Design review of a minibinder against Sulfuracidifex tRNA-guanine(15) transglycosylase

The target is this enzyme, or possibly one domain of it: MREFLTPPERPSKFDLNYIKGIAEYQFGHVASNLLFQKNSFFIRRSINTQKIREVLTDSYELFLVLRAQTSLFSLTTVSARVLLDGLQRPRFRVVVMNSVKDYIKVGQNVFCKHIISADPGIRSGDEAIVVDEEDELIGVGRAKVSGLEMNQIRRGMAVSMKRGVIRDED

The starting design is a minibinder of 63 residues: MRELTERERERMELLKARIAELREYVEEAEAQGGPETEEQRRVRENLRDLQESLERDFGEYLN

This is the structural model for those sequences.
């Protein structure tokens, strides 16, 4: 069942500080600064709990989703592009073979056998940015195993895809 | 208990610092008294959420 959300509103100073803080501890200070460098966002809250659930860009694009159970962000392709543009390889990246990228773009999960390399700092449960061999964004998802394991294991699911670039596009 | 990476250690310290900031706000607001404002309630709830995150992700390392 989909949660009912408020209309977009400007975050208060305290709201903005709070979401920046989540990004800092989840992704590190450099990534958080890249995500929030404009200081110009909208938020949407759960009507039921009044907790922040979505961060939107100035053009009302979905930028980040705040997960209710963990108080951690899920990335979108919009926020993933910001991170890719500002962070050097291998940070946050899972690199897949070009031969499978079209399946992943429409939302198919990433299996270990299809991974060329992955950021060894990724932990199971982390957000992962899936890219092709040319470092072009394919999608975002949640790591099921660590980045070190992705580099070593040829069996099983590595990333549960949440958003592909085709599924996020209108 | 495995050792935290440098990246994980930095994340833990950033979270602790953010919690300390919110705790100071909540304590100052409580010392002033009066009915809790909506802003004060939101900060108190955010503090609780961050404390839960610290315990969930780093609880083994806090002693």
């Amino acid at each position: 069942m989909r949660e009912f959300l408020t209309p977009p509103e400007r975050p208060s100073k305290f709201d903005l500080n709070y979401i920046k803080g989540i990004a800092e501890y989840q992704f590190g200070h450099v990534a958080s600064n890249l995500l929030f460098q404009k200081n110009s966002f909208f938020i949407r809250r759960s009507i039921n709990t009044q907790k922040i659930r979505e961060v939107l860009t100035d053009s009302y694009e979905l930028f980040l989703v705040l997960r209710a159970q963990t108080s951690l962000f899920s990335l979108t392709t919009v926020s993933a592009r910001v991170l890719l543009d500002g962070l050097q390889r291998p940070r946050f990246r899972v690199v897949v073979m070009n031969s499978v990228k079209d399946y992943i773009k429409v939302g198919q999960n990433v299996f270990c056998k299809h991974i060329i390399s992955a950021d060894p700092g990724i932990r199971s449960g982390d957000e992962a940015i899936v890219v092709d061999e040319e470092d072009e964004l394919i999608g975002v998802g949640r790591a099921k195993v660590s980045g070190l394991e992705m580099n070593q294991i040829r069996r099983g699911m590595a990333v549960s895809m949440k958003r592909g670039v085709i599924r996020d596009e209108d | 208990m495995r050792e935290l990476t440098e990246r994980e250690r930095e994340r833990m310290e950033l979270l602790k610092a953010r919690i300390a900031e919110l705790r100071e706000y909540v304590e100052e607001a409580e010392a002033q008294g009066g009915p809790e404002t909506e802003e004060q309630r939101r900060v108190r709830e955010n503090l609780r959420d961050l404390q839960e995150s610290l315990e969930r992700d780093f609880g083994e390392y806090l002693n």

The site is a largely helical patch of the target, with aromatic F14, Y18 and Y25 beside the small G21. Around them lie polar and charged residues, including E24, R45, K51, T70 and R123. The binder's first helix runs past target R123, Y25, E24 and G21, while its second covers F14, Y18 and Y25 and reaches R45, K51 and T70. All structures and binding effects described here come from computation, and none is measured.

Mutant 1. With L to A at position 14, affinity for the target will probably decrease. Binder L14, in the first helix, packs against target E24, whereas the alanine mutant has no reliable modelled pose. A methyl group is probably too short to cover the hydrocarbon part of that glutamate, so the starting design stays.

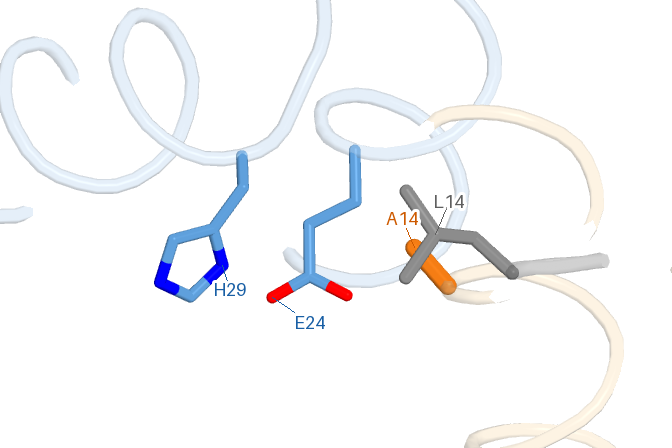
L to A at binder position 14 near target E24 and H29, with the old side chain gray, the new one orange and target residues blue. Only one of the repeated predictions is pictured each time, with dashes for its possible hydrogen bonds; the text follows the consensus of the predictions, so the two can differ.

Mutant 2. Per the model, binding moves downward after L to F at position 14 and N to H at position 46. The original residues lie against target E24 and Y18 respectively, one from each helix, and the mutant cannot be placed with confidence. Either new ring could be an awkward fit, but their effects cannot be separated. Both are dropped.

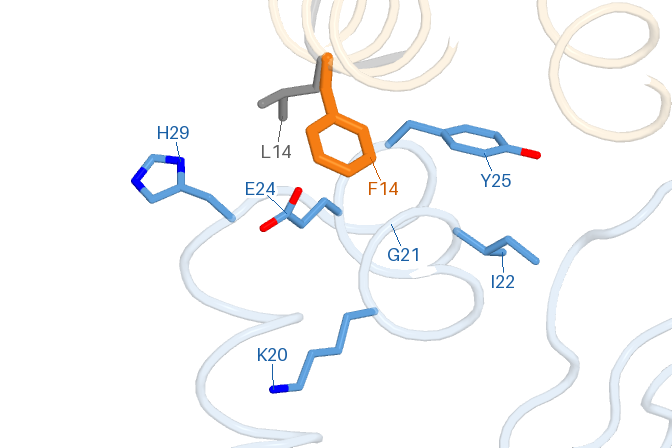
L to F at binder position 14, overlaid on the earlier pose, near target G21, E24 and Y25.

Mutant 3. With R to K at position 2 and E to Q at position 10, predicted affinity decreases sharply. Binder R2 sits in a loop close to the like-charged target R123, and E10, in the first helix, only grazes target H29. Lysine keeps the positive charge, while glutamine removes a negative one. The pose becomes uncertain, which such marginal contacts do not explain, and neither substitution is kept.

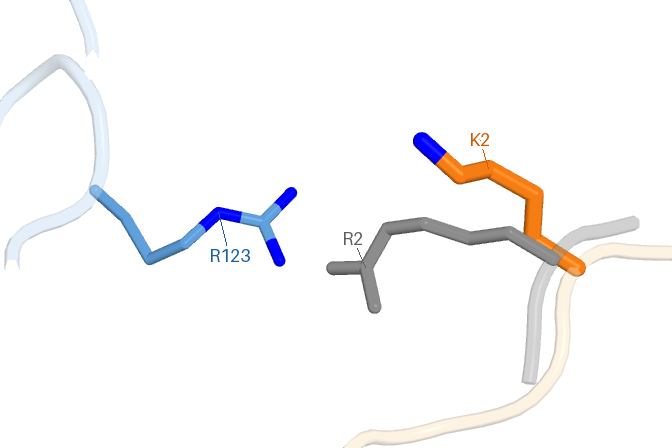
R to K at binder position 2, overlaid on the earlier pose, beside target R123.

Mutant 4. For E to D at position 10, the computed call is much weaker binding than the best design so far. The charge is preserved, and the glancing contact with target H29 gives no obvious reason for the loss of a dependable pose. Aspartate forms helices less readily than glutamate, which may contribute. E10 stays.

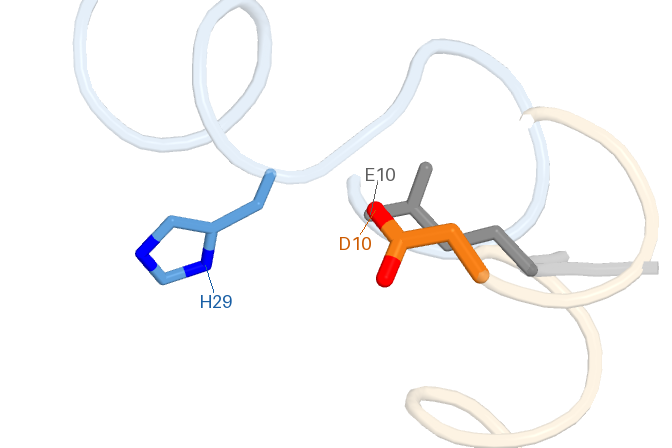
E to D at binder position 10 beside target H29.

Mutant 5. L to R at position 50 is predicted to strongly disfavor binding. Binder L50 packs against target Y18 from the second helix, and with arginine the model finds no convincing arrangement. The likely cost is placing a charge in a nonpolar contact where water has little access. Leucine is retained.

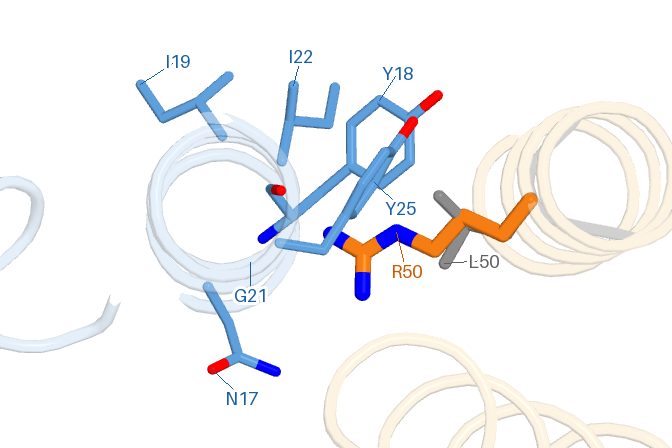
L to R at binder position 50, overlaid on the earlier pose, near target Y18, I22 and Y25.

Mutant 6. Given D to Y at position 49 and D to F at position 57, affinity will probably fall a long way. In the second helix, D49 forms a salt bridge with target K51 and D57 just brushes target Y25. Aromatic rings replace both acids, and no trustworthy pose results. Losing the salt bridge is a plausible cause, though neither substitution is tested alone. Both aspartates stay.

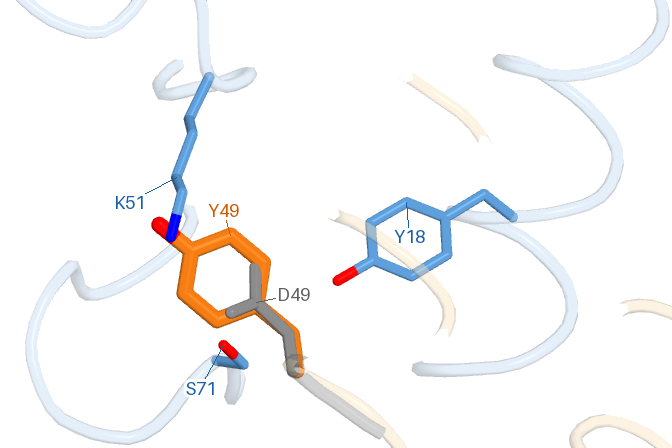
D to Y at binder position 49, overlaid on the earlier pose, near target Y18, K51 and S71.

Mutant 7. After E to D at position 21, modelled binding moves far below that of the best design so far. Binder E21, in the first helix, makes only faint contact with target N17. Shortening it leaves the complex poorly defined, a larger effect than that contact accounts for. The substitution is discarded.

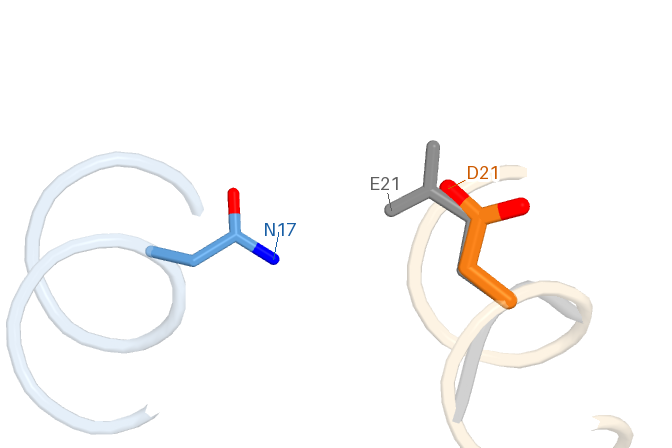
E to D at binder position 21, overlaid on the earlier pose, beside target N17.

Mutant 8. With E to A at position 21, predicted affinity decreases steeply, again without a reliable pose. Alanine suits helices and aspartate keeps the charge, so neither helix preference nor charge alone explains both results. The full reach of glutamate may matter, although its slight contact with target N17 is thin evidence. E21 stays.

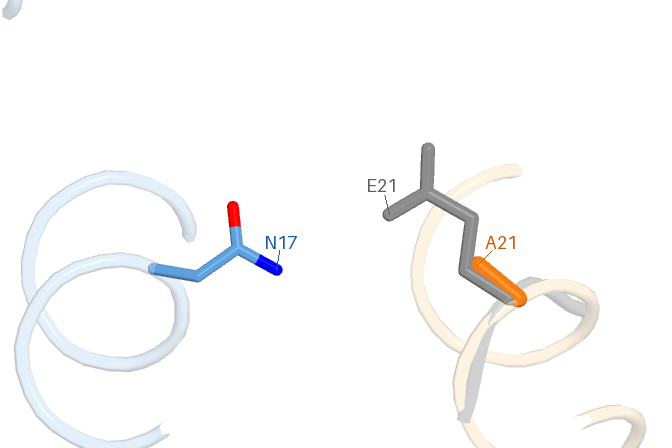
E to A at binder position 21, overlaid on the earlier pose, beside target N17.

Mutant 9. For R to M at position 11 together with E to N at position 45, the computed call is improved binding. Binder R11 packs on target Y25 and hydrogen bonds to the backbone of Q26. Methionine keeps the packing without the hydrogen bond, and binder R18 loses its contact with target G21. Position 45, in the second helix, makes no lasting target contact with either residue. An uncharged chain may sit better on the tyrosine and near target R123, but the credit belongs to the pair. This becomes the best design so far.

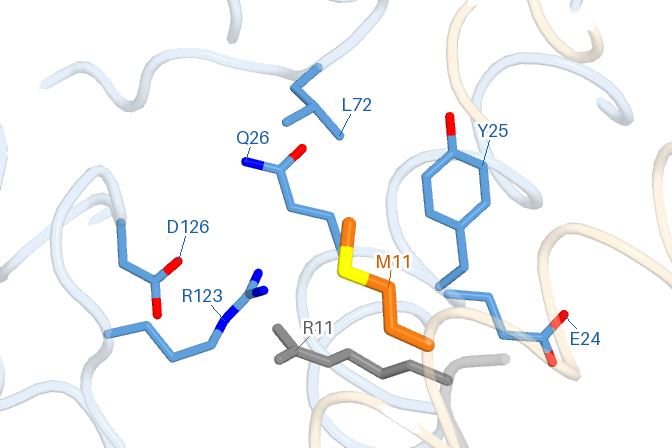
R to M at binder position 11 near target Y25, Q26 and R123.

Mutant 10. N to E at position 46 is expected to disfavor binding heavily. Binder N46 rests against target Y18, while the glutamate mutant has no well-supported pose. A longer, negatively charged side chain probably pays too much to shed its water beside that ring. Mutant 9 remains the best design so far.

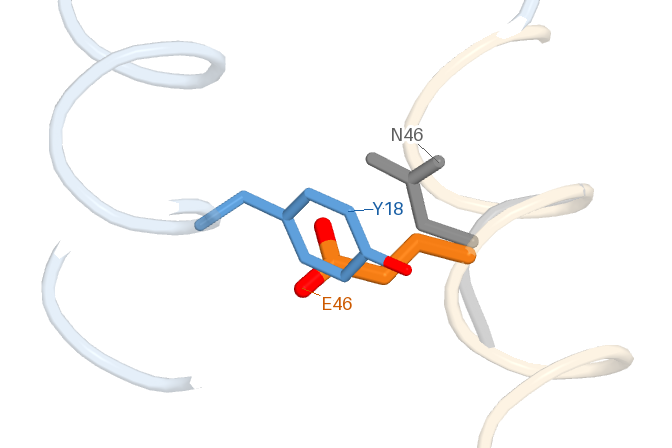
N to E at binder position 46, overlaid on the earlier pose, beside target Y18.

Mutant 11. With S to I at position 53, affinity will probably decrease. Binder S53, in the second helix, hydrogen bonds to the backbone of target T70; isoleucine instead packs on target Y25 and S71. Binder D57 gains a hydrogen bond to target Y25 and F58 packs against it, but L14 and L50 lose contact with that ring, and R7 loses its salt bridge to target D119. The new packing apparently fails to repay these losses, so serine stays.

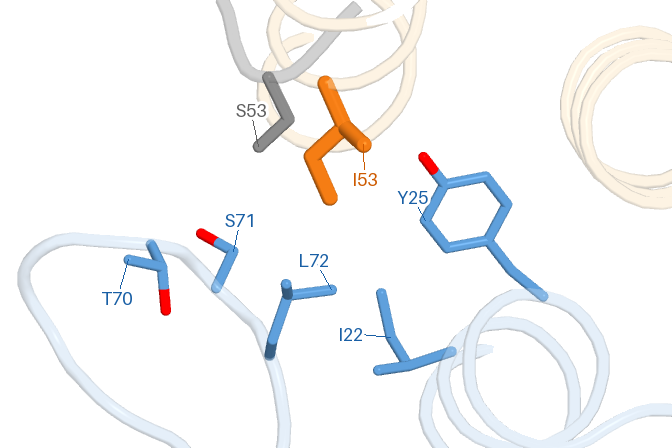
S to I at binder position 53 near target Y25, T70 and S71.

Mutant 12. Per the model, binding moves far downward after E to L at position 39. Binder E39, early in the second helix, packs on target F14. Leucine might seem a natural partner for that ring, yet the mutant cannot be placed reliably. The contacts do not explain this, though the position may be exposed enough to need a polar tip. Glutamate is kept.

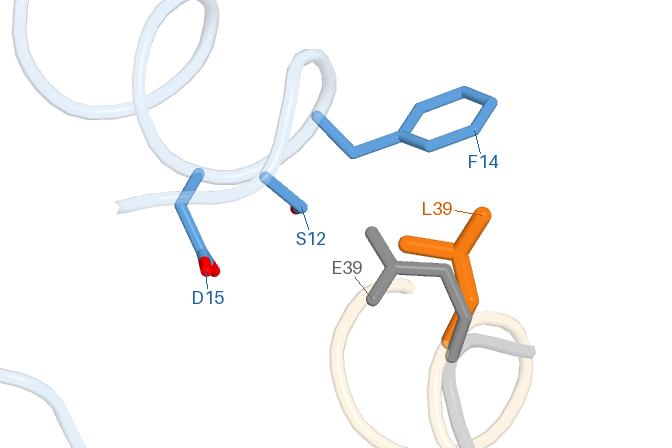
E to L at binder position 39, overlaid on the earlier pose, near target S12, F14 and D15.

Mutant 13. With E to D at position 8, predicted affinity decreases greatly. Binder E8, in the first helix, both lies along target R123 and forms a salt bridge with it. The aspartate mutant has no dependable pose, suggesting that charge needs enough reach to be useful here. E8 is retained.

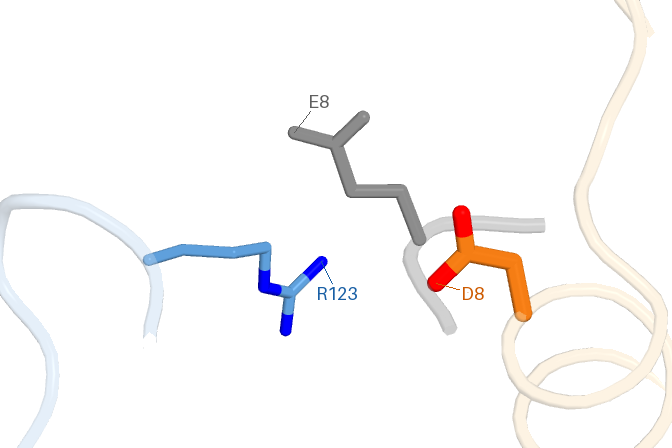
E to D at binder position 8 beside target R123.

Mutant 14. For R to M at position 18, the computed call is stronger binding than the best design so far. Binder R18, in the first helix, hydrogen bonds to target N17 and forms a salt bridge with E24. Methionine gives these up and packs on target G21, where the absence of a side chain leaves a shallow surface that probably suits a flexible nonpolar group. Elsewhere, binder M11 now packs on target R123, R42 hydrogen bonds to Q50, and D57 to Y25. Binder R7 loses its contacts with target D119 and G121, but also escapes the like-charged R91. The substitution is carried forward.

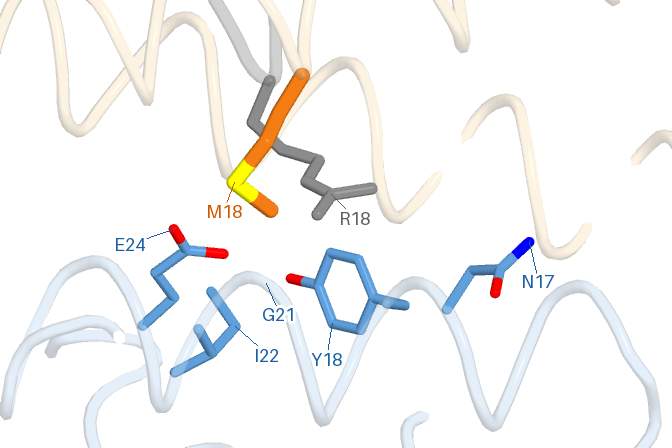
R to M at binder position 18 near target N17, G21 and E24.

Mutant 15. R to H at position 42 is predicted to favor binding. Binder R42, in the second helix, hydrogen bonds to target Q50 but packs against R45, bringing positive charges together. Histidine loses the Q50 bond, keeps the packing and hydrogen bonds to R45 itself. Because histidine is mostly neutral, relief of repulsion is a likely reason for the gain. Binder D49 also adds packing on target K51, and R56 hydrogen bonds to the T70 backbone. This is now the best design so far.

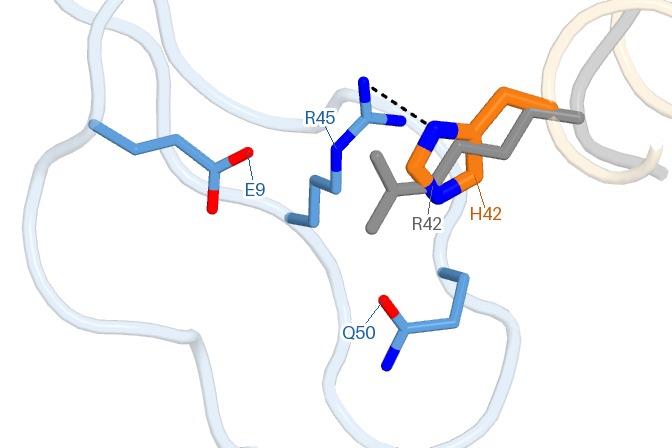
R to H at binder position 42 near target E9, R45 and Q50.

Mutant 16. Given L to A at position 22 and N to E at position 46, affinity will probably drop steeply. Binder L22, in the first helix, has no steady contact with the target, while N46 still rests on target Y18. The pose is unreliable, as in mutant 10, which casts suspicion on the glutamate. Neither substitution is kept.

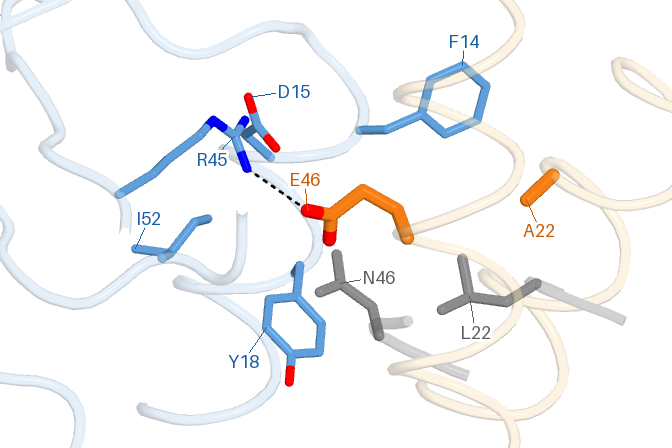
N to E at binder position 46 and L to A at position 22, with target F14, Y18 and R45.

Mutant 17. After N to E at position 46 alone, modelled binding moves far below the best design so far. The packing on target Y18 again gives way to an uncertain pose. Glutamate is therefore enough to produce a large predicted loss in this background, and the effect of alanine at position 22 remains unknown. N46 stays.

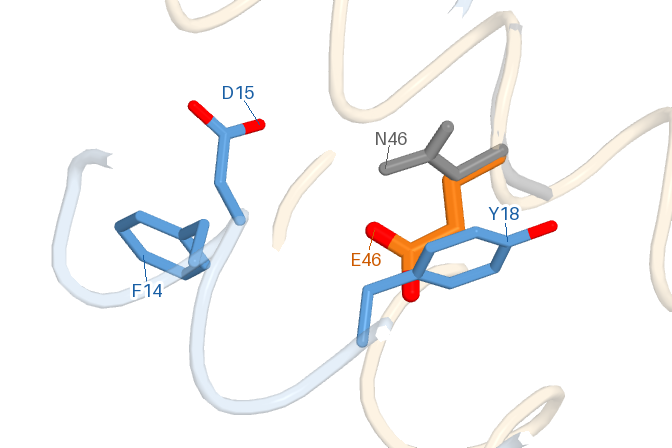
N to E at binder position 46, overlaid on the earlier pose, near target F14, D15 and Y18.

Mutant 18. With S to I at position 53, now alongside M18 and H42, predicted affinity increases. Here the serine only skims target T70 and S71, and isoleucine packs on Y25 and S71. Unlike in mutant 11, there is no serine hydrogen bond to sacrifice, the binder's R7 salt bridge is already gone, and its L14 ends up against target Y25. Similar packing thus seems to come at a lower cost, and the substitution is kept.

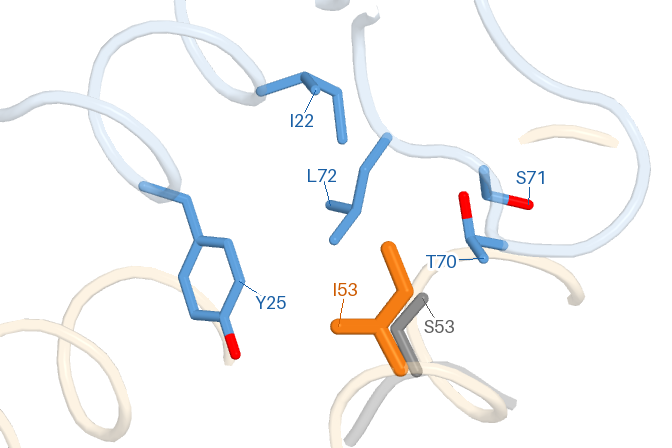
S to I at binder position 53 near target I22, Y25 and S71.

Mutant 18 is the best design overall, with a confidently modelled interface and far stronger predicted binding than the start. It carries R to M at positions 11 and 18, R to H at 42, E to N at 45 and S to I at 53: MRELTEREREMMELLKAMIAELREYVEEAEAQGGPETEEQRHVRNNLRDLQEILERDFGEYLN

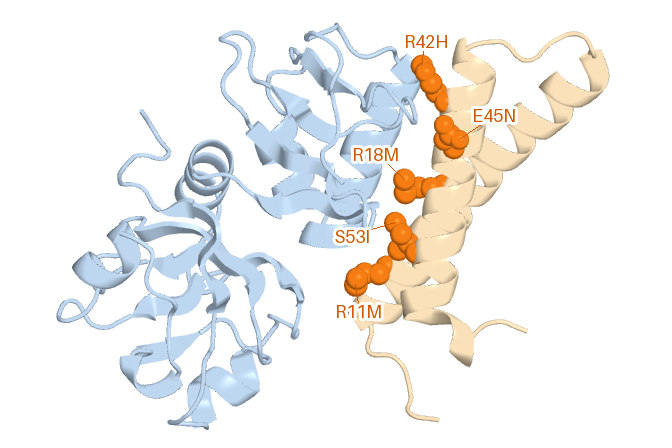
The final complex, with the target pale blue, the binder pale orange and the side chains that differ from the start as orange spheres.

The predictions favor a largely nonpolar cover over the target's helical patch. Binder M11, L14, L15, I53 and F58 gather around target Y25, with D57 hydrogen bonding to it, and M18 covers G21. Target Y18 takes binder L50 and the small, neutral N46, while target F14 meets binder Y25, E39 and V43. Around the edge, the model favors polar partners: binder H42 for target R45, D49 for K51, and R56 for the T70 backbone. Binder N45 also reaches target K51 and the T49 backbone in the final model, though its contribution is never isolated.

The predictions argue against charges at binder positions 46 and 50, arginine at 18 or 42, and alanine at 14. They also favor leaving the glutamates at 8, 10, 21 and 39 in place, even where the contacts give little reason. At position 53, they favor isoleucine in the background where serine has already lost its hydrogen bond to the target.